Nanobody design against a Brevundimonas PadR family regulator

The target is a PadR family transcriptional regulator from Brevundimonas sp.

Target sequence: MNPFPRKPSAQTCLVLEALAGAGADPLYGLEIAARTKLKSGTLYPILARLSDRGLVEGEWLQPERPGRPPRHAYRLSAAGRKAVEELRKRGERSINLELAGQMT

Starting nanobody, numbered sequentially: QVKLQESGGGLVQPGGSLRLSCASSVPISSIPWMGWYRQAPGKQRELVAGIWNSGSPNYADSVKGRFTISRDDAKNTVFLQMNSLTTEDTAVYYCNAILLVRPMEYDYWGQGTQVTVSS

Predicted starting complex, target first:
């Protein structure tokens, strides 16, 4: 099933792109907020909805160094990565038109 | 702002016992992780013992069987019972708490309490 039968909000797209840009690495909430410029009150409902759809996963990470506490982070699931790829295909036509205009 | 107040440190002979307390200014029942860390002179800080809000503890190998971490939600306090102390346990002990106000997490540390094991 297509998890985004309609284009998601601009804010949701920002969150998806931030997580996708990290590749396989999860991001802390602070990192997502910094990359998206979204406040926590906006960011959490988006992450919660994406998690409910199975597109985002939260996890507690064990630190690599023994003097650091565990930290909570988020990543795209396999379905989330596929959904972002599909959204990028939809946006490539629009992005290509913008790039052509900027080259004038 | 969360404040963590350590107490219970001091000077003790080898083989002795100490009990550290970390009192929180906020309810610990909603704090996912609280832990004790220590740093000896010239060494990196290391985990001693931590406890999840589920009650599940996590111990460094060097203290297993000698130290016990526990929590008392009614007192908003986490305890570290330290038995069979050796000079290798001499360090400043720090209390840590990780609050999760989703999606943000906040990292709090106490000022530390000195534990000195010396004959």
């Amino acid at each position: 099933m297509n998890p985004f039968p309609r284009k998601p909000s601009a804010q949701t797209c920002l969150v998806l792109e931030a997580l996708a840009g990290a590749g396989a690495d999860p991001l802390y909430g602070l990192e997502i907020a910094a990359r998206t410029k979204l406040k926590s009150g906006t960011l959490y409902p988006i992450l919660a909805r994406l998690s409910d759809r199975g597109l985002v996963e939260g996890e507690w990470l064990q630190p690599e160094r023994p003097g650091r506490p565990p930290r909570h982070a988020y990543r795209l699931s396999a379905a989330g990565r596929k959904a972002v790829e599909e959204l990028r295909k939809r946006g490539e036509r629009s992005i290509n038109l913008e790039l052509a205009g900027q080259m004038t | 702002q969360v404040k963590l107040q350590e107490s219970g440190g001091g000077l003790v002979q080898p083989g002795g016992s100490l009990r550290l307390s970390c009192a929180s200014s906020v309810p610990i029942s909603s704090i996912p992780w609280m832990g004790w860390y220590r740093q000896a002179p010239g060494k990196q800080r290391e985990l001693v013992a931590g406890i999840w809000n589920s009650g599940s503890p996590n111990y460094a190998d060097s203290v297993k069987g000698r130290f016990t971490i526990s929590r008392d939600d009614a007192k908003n306090t986490v305890f570290l019972q330290m038995n069979s102390l050796t000079t290798e346990d001499t360090a400043v002990y720090y209390c840590n708490a990780i609050l999760l106000v989703r999606p943000m997490e906040y990292d709090y540390w106490g000022q530390g309490t000195q534990v000195t094991v010396s004959s």

All structures and binding effects described here are computed predictions, not experimental measurements.

The first design, W52M+N58D+P103M, is predicted to improve binding. In CDR3, P103 lies against target S40, L43, Y44 and Y74, whereas M103 reaches target L47, A48 and S51, keeps Y74 and adds a backbone hydrogen bond to it. A flexible, nonpolar side chain plausibly suits this largely hydrophobic patch, and methionine has the backbone NH that proline lacks. In CDR2, M52 keeps the tryptophan's contacts with target W60 and P70, and D58 just grazes target Q62. The pose also shifts, taking framework Y37 off the target's 67–69 loop, so no single mutation can be credited. This design becomes the incumbent.

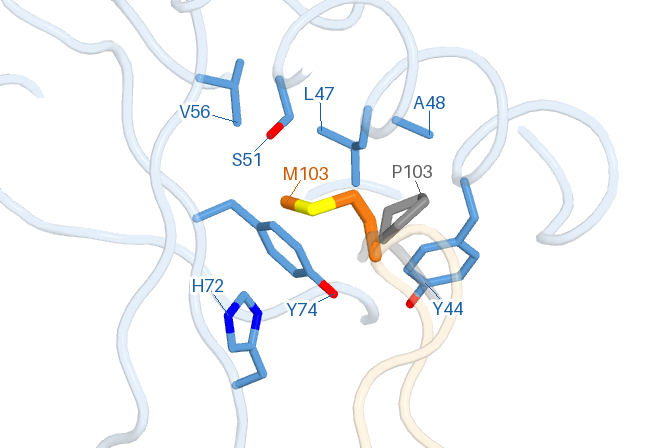
P103M beside target L47, A48, S51 and Y74, with the old binder laid onto the new pose (old side chain gray, new orange, target residues blue). These views use one predicted model apiece and draw its polar contacts as dashes; some don't hold up in repeat predictions, and the text doesn't count them.

L100S+M103S is expected to be a much weaker binder, and the incumbent stays. In the incumbent, L100 rests on target W60 and H72 while M103 covers the patch beside Y74. With small polar serines at both positions, the model cannot place the nanobody reliably, probably because too much hydrophobic contact is lost.

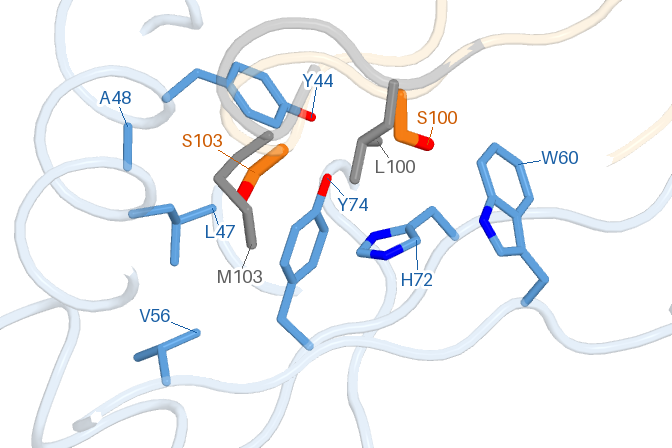
L100S+M103S laid onto the incumbent's pose, near target L47, W60, H72 and Y74.

With Y106V, the modelled interface improves, and the mutation is carried forward. Neither side chain at this CDR3 position has a lasting contact with the target. Elsewhere, binder D58 gains a hydrogen bond to the backbone of target G67, so the benefit may be indirect.

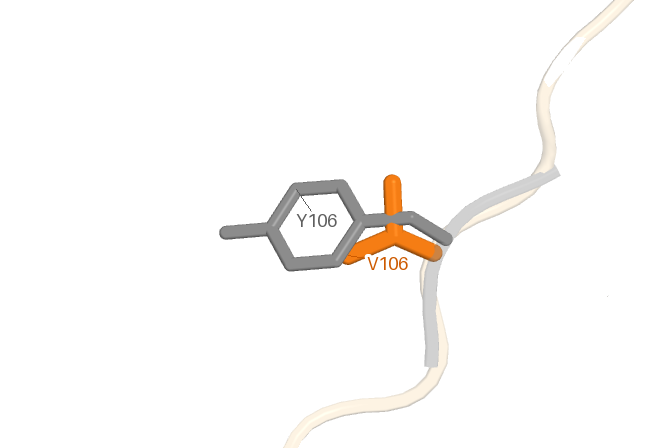
Y106V, with no target residue close enough to draw.

L99W+M104N is predicted to be highly damaging and is dropped. Binder L99 only brushes target W60, and the larger tryptophan finds no stable partner. N104 still meets target Y44, but an amide is probably a poorer match for that ring than methionine. Either mutation could be responsible.

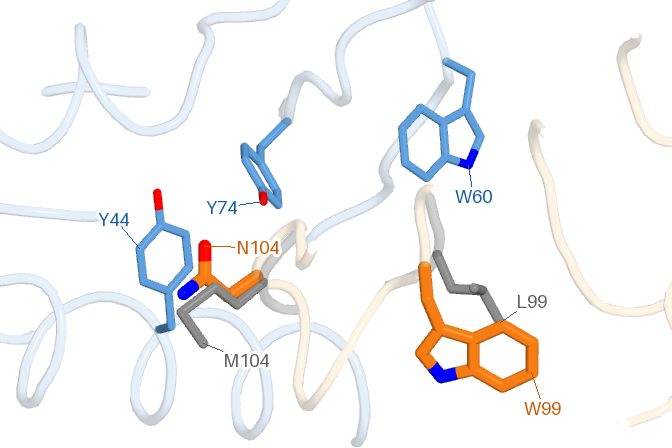
L99W+M104N with target Y44, W60 and Y74.

D58M is predicted to be tolerated, with no real change in binding, so the incumbent keeps D58. The aspartate touches target P66 and hydrogen-bonds to the G67 backbone, while methionine lies along G67 and R68. Nonpolar contact with this loop apparently makes up for the lost hydrogen bond.

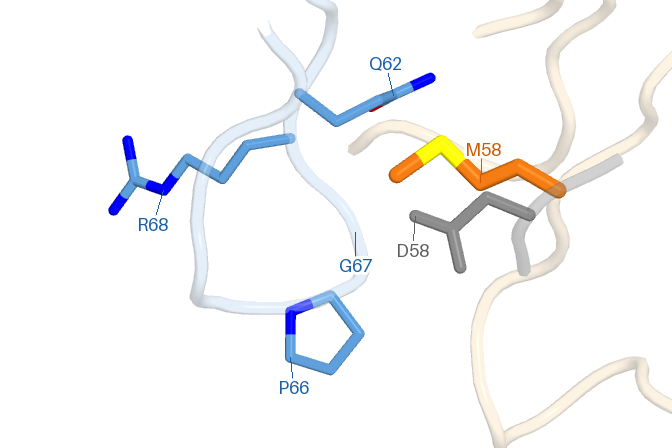
D58M beside target Q62, P66, G67 and R68.

P32W makes the nanobody far less likely to bind, by the model, and is set aside. P32 in CDR1 sits against target W60; tryptophan keeps that contact and also reaches P70. The contacts do not explain the loss, though proline may be holding CDR1 in a useful shape.

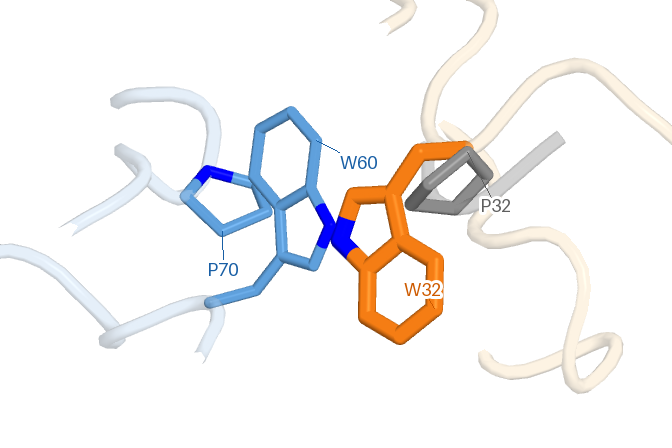
P32W with target W60 and P70.

L99P is predicted to impair binding severely and is not kept. The light contact with target W60 disappears, along with binder D58's hydrogen bond to target G67 and binder E105's salt bridge to target R71. Such distant losses suggest that proline distorts CDR3 and changes how the nanobody sits.

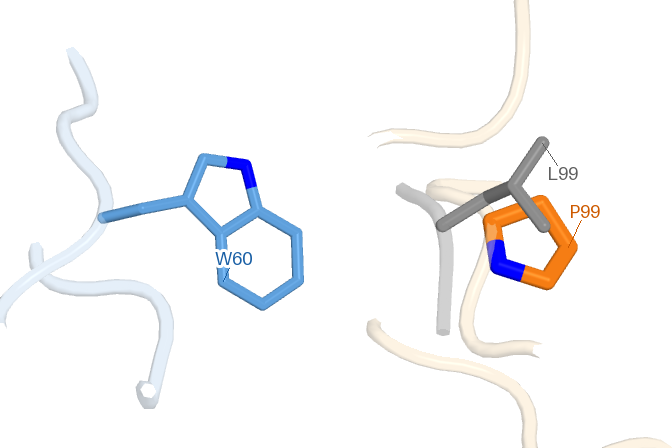
L99P next to target W60.

R102L is expected to be a weaker binder, so the arginine stays. In the incumbent, R102 lies against target A48 and forms a salt bridge with D52 on the same helix. Leucine only skims target Y44 and A48 and cannot pair with the acid, which likely accounts for the decline.

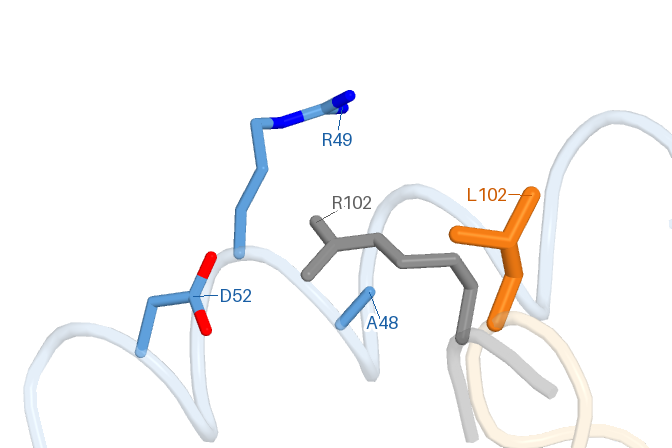
R102L near target A48, R49 and D52.

For I98Y+R102D, the modelled interface deteriorates sharply, and neither mutation is retained. I98 in CDR3 touches target W60 and P69, whereas tyrosine keeps only W60. D102 gives up the salt bridge and brings a negative charge near target D52. Repulsion could explain why this fares worse than R102L, but the bulky tyrosine may also contribute.

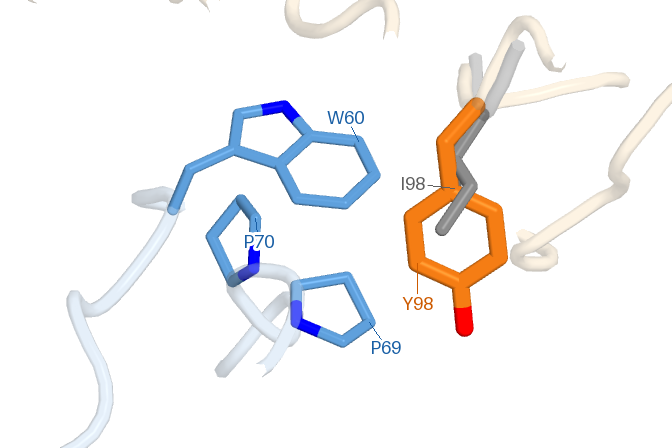
I98Y, from I98Y+R102D, with target W60, P69 and P70.

M103G+M104R is predicted to weaken binding greatly, leaving the incumbent in place. G103 keeps the backbone hydrogen bond to target Y74 but has no side chain to cover L47, A48 and S51. R104 stays on target Y44 and adds a hydrogen bond to S40, while the binder's D58 hydrogen bond and R102 salt bridge both vanish. The backbone bond at 103 seems insufficient without the surrounding contacts.

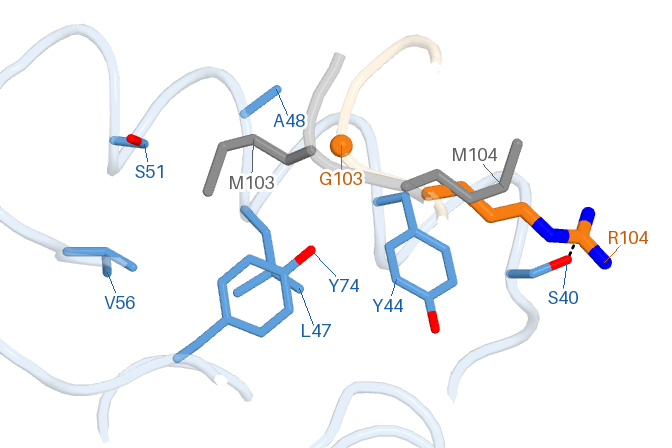
M103G+M104R with target S40, Y44, L47, A48, S51 and Y74.

L100I is expected to be a far weaker binder and is discarded. Isoleucine touches the same target residues as leucine, W60 and H72, and binder L47 and M52 even gain contacts with target P69 and W60, respectively. The contacts offer no explanation; branching closer to the backbone may fit poorly against these rings.

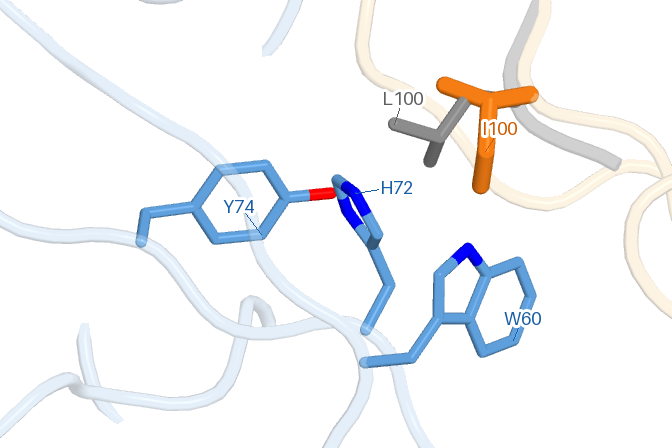
L100I with target W60, H72 and Y74.

By the model, M103H is much less likely to bind, and methionine is retained. Histidine preserves the backbone hydrogen bond to target Y74, but of the other contacts only A48 survives, and binder R102 loses its salt bridge to target D52. A rigid, polar ring probably cannot settle into the patch as methionine does.

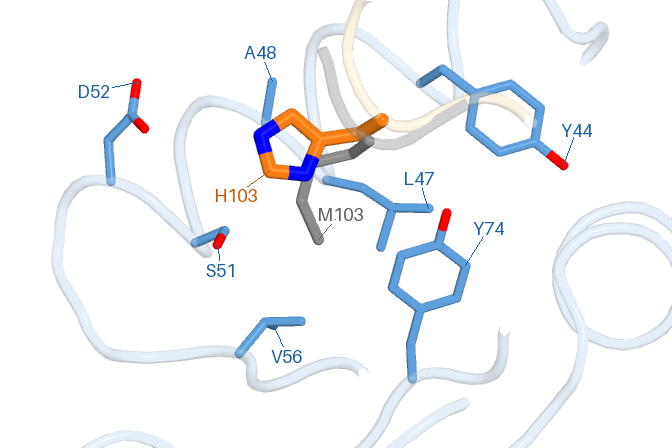
M103H among target L47, A48, S51, D52 and Y74.

P32V+I98D+L100V is predicted to be very damaging and goes no further. All three positions still touch target W60, and V100 keeps H72, but D98 loses target P69. Placing a charge against the tryptophan is likely costly, and valine branches like the isoleucine already tried at 100. The effects cannot be separated.

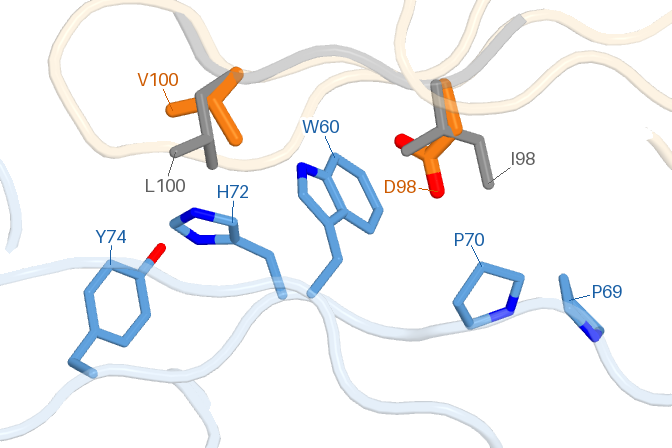
I98D and L100V, from P32V+I98D+L100V, with target W60, P69, P70 and H72.

M103P, which restores the starting residue, is predicted to impair binding drastically and is rejected. No dependable complex emerges. Proline can neither reach across the patch by target L47 and S51 nor donate a backbone hydrogen bond to Y74, so the incumbent's pose appears to rely on M103.

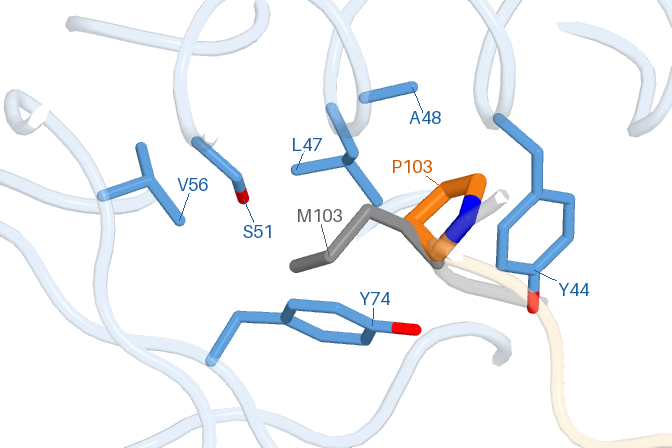
M103P with target Y44, L47, A48, S51 and Y74.

L100F also leaves the incumbent standing, as it is expected to be a much weaker binder. The model finds no convincing placement for it. Phenylalanine may be too bulky for the space by target W60 and H72; together with L100I, this suggests that shape matters here beyond hydrophobicity.

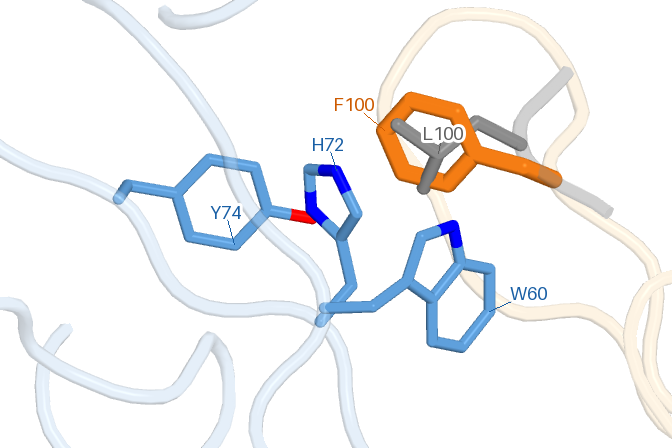
L100F with target W60, H72 and Y74.

I98L+E105P is predicted to be advantageous and becomes the incumbent. L98 keeps target W60 but lets go of P69. E105 lies against target W60, R71 and H72, with a salt bridge to R71 and a hydrogen bond to the H72 backbone; P105 trades all this for contact with target Y44. Proline may stiffen CDR3 while offering the tyrosine a nonpolar ring, although neither mutation is tested alone.

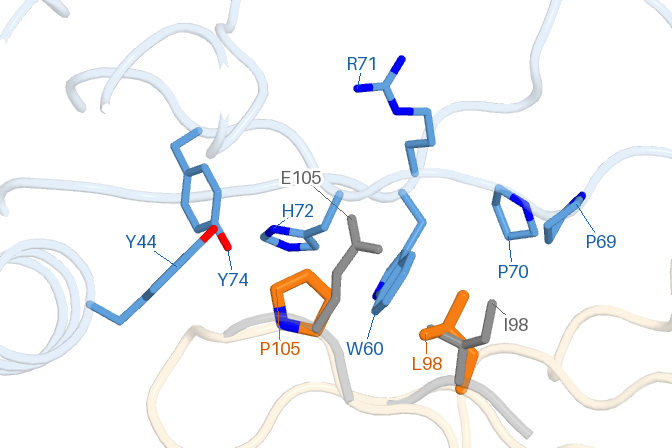
I98L+E105P with target Y44, W60, P69, R71 and H72.

L99F+L100F+P105R is far less likely to bind, by the model, and is not adopted. The arrangement with L99 and L100 by target W60 and P105 on target Y44 gives way to an uncertain pose. L100F has this effect alone in the previous incumbent, so little can be inferred about the other mutations.

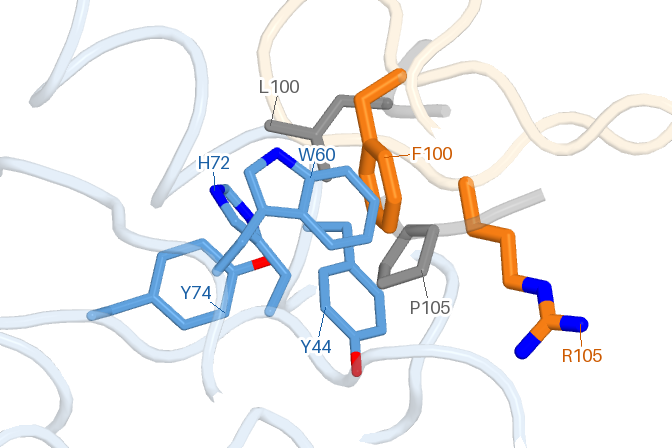
L100F and P105R, from L99F+L100F+P105R, with target Y44, W60, H72 and Y74.

The best design overall carries W52M+N58D+I98L+P103M+E105P+Y106V. Its interface is modelled with confidence, and it is predicted to bind far better than the starting nanobody.

Final sequence: QVKLQESGGGLVQPGGSLRLSCASSVPISSIPWMGWYRQAPGKQRELVAGIMNSGSPDYADSVKGRFTISRDDAKNTVFLQMNSLTTEDTAVYYCNALLLVRMMPVDYWGQGTQVTVSS

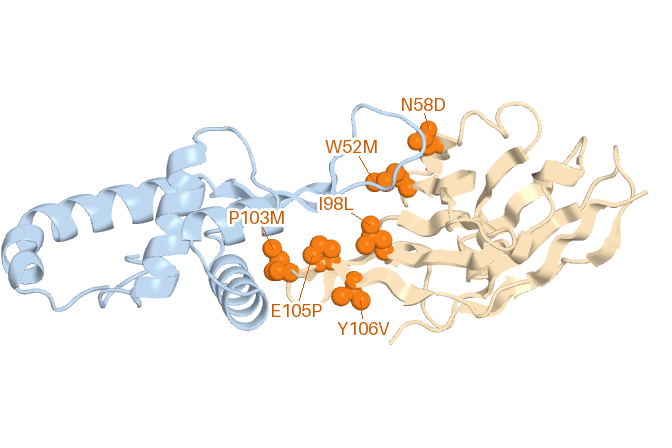
The final complex, with the target pale blue, the binder pale orange and side chains that differ from the start as orange spheres.

Against this target, the predictions favor a largely nonpolar interface carried by CDR3. Binder position 103 does best with methionine, which covers target L47, A48, S51 and Y74 while its backbone bonds to Y74. Position 100 favors leucine against target W60 and H72, with P32 and L98 also on W60. Arginine at 102 pairs with target D52, and M104 and P105 meet target Y44. Binder W33, L47 and D58 hold the target's 66–70 loop, where position 58 accepts either aspartate or methionine.

The predictions disfavor small, polar or rigid replacements at 103, β-branched or aromatic residues at 100, loss of the positive charge at 102, tryptophan at 32 and proline at 99. Residues with little or no target contact still matter in the model, which favors keeping leucine at 99 and placing valine at 106.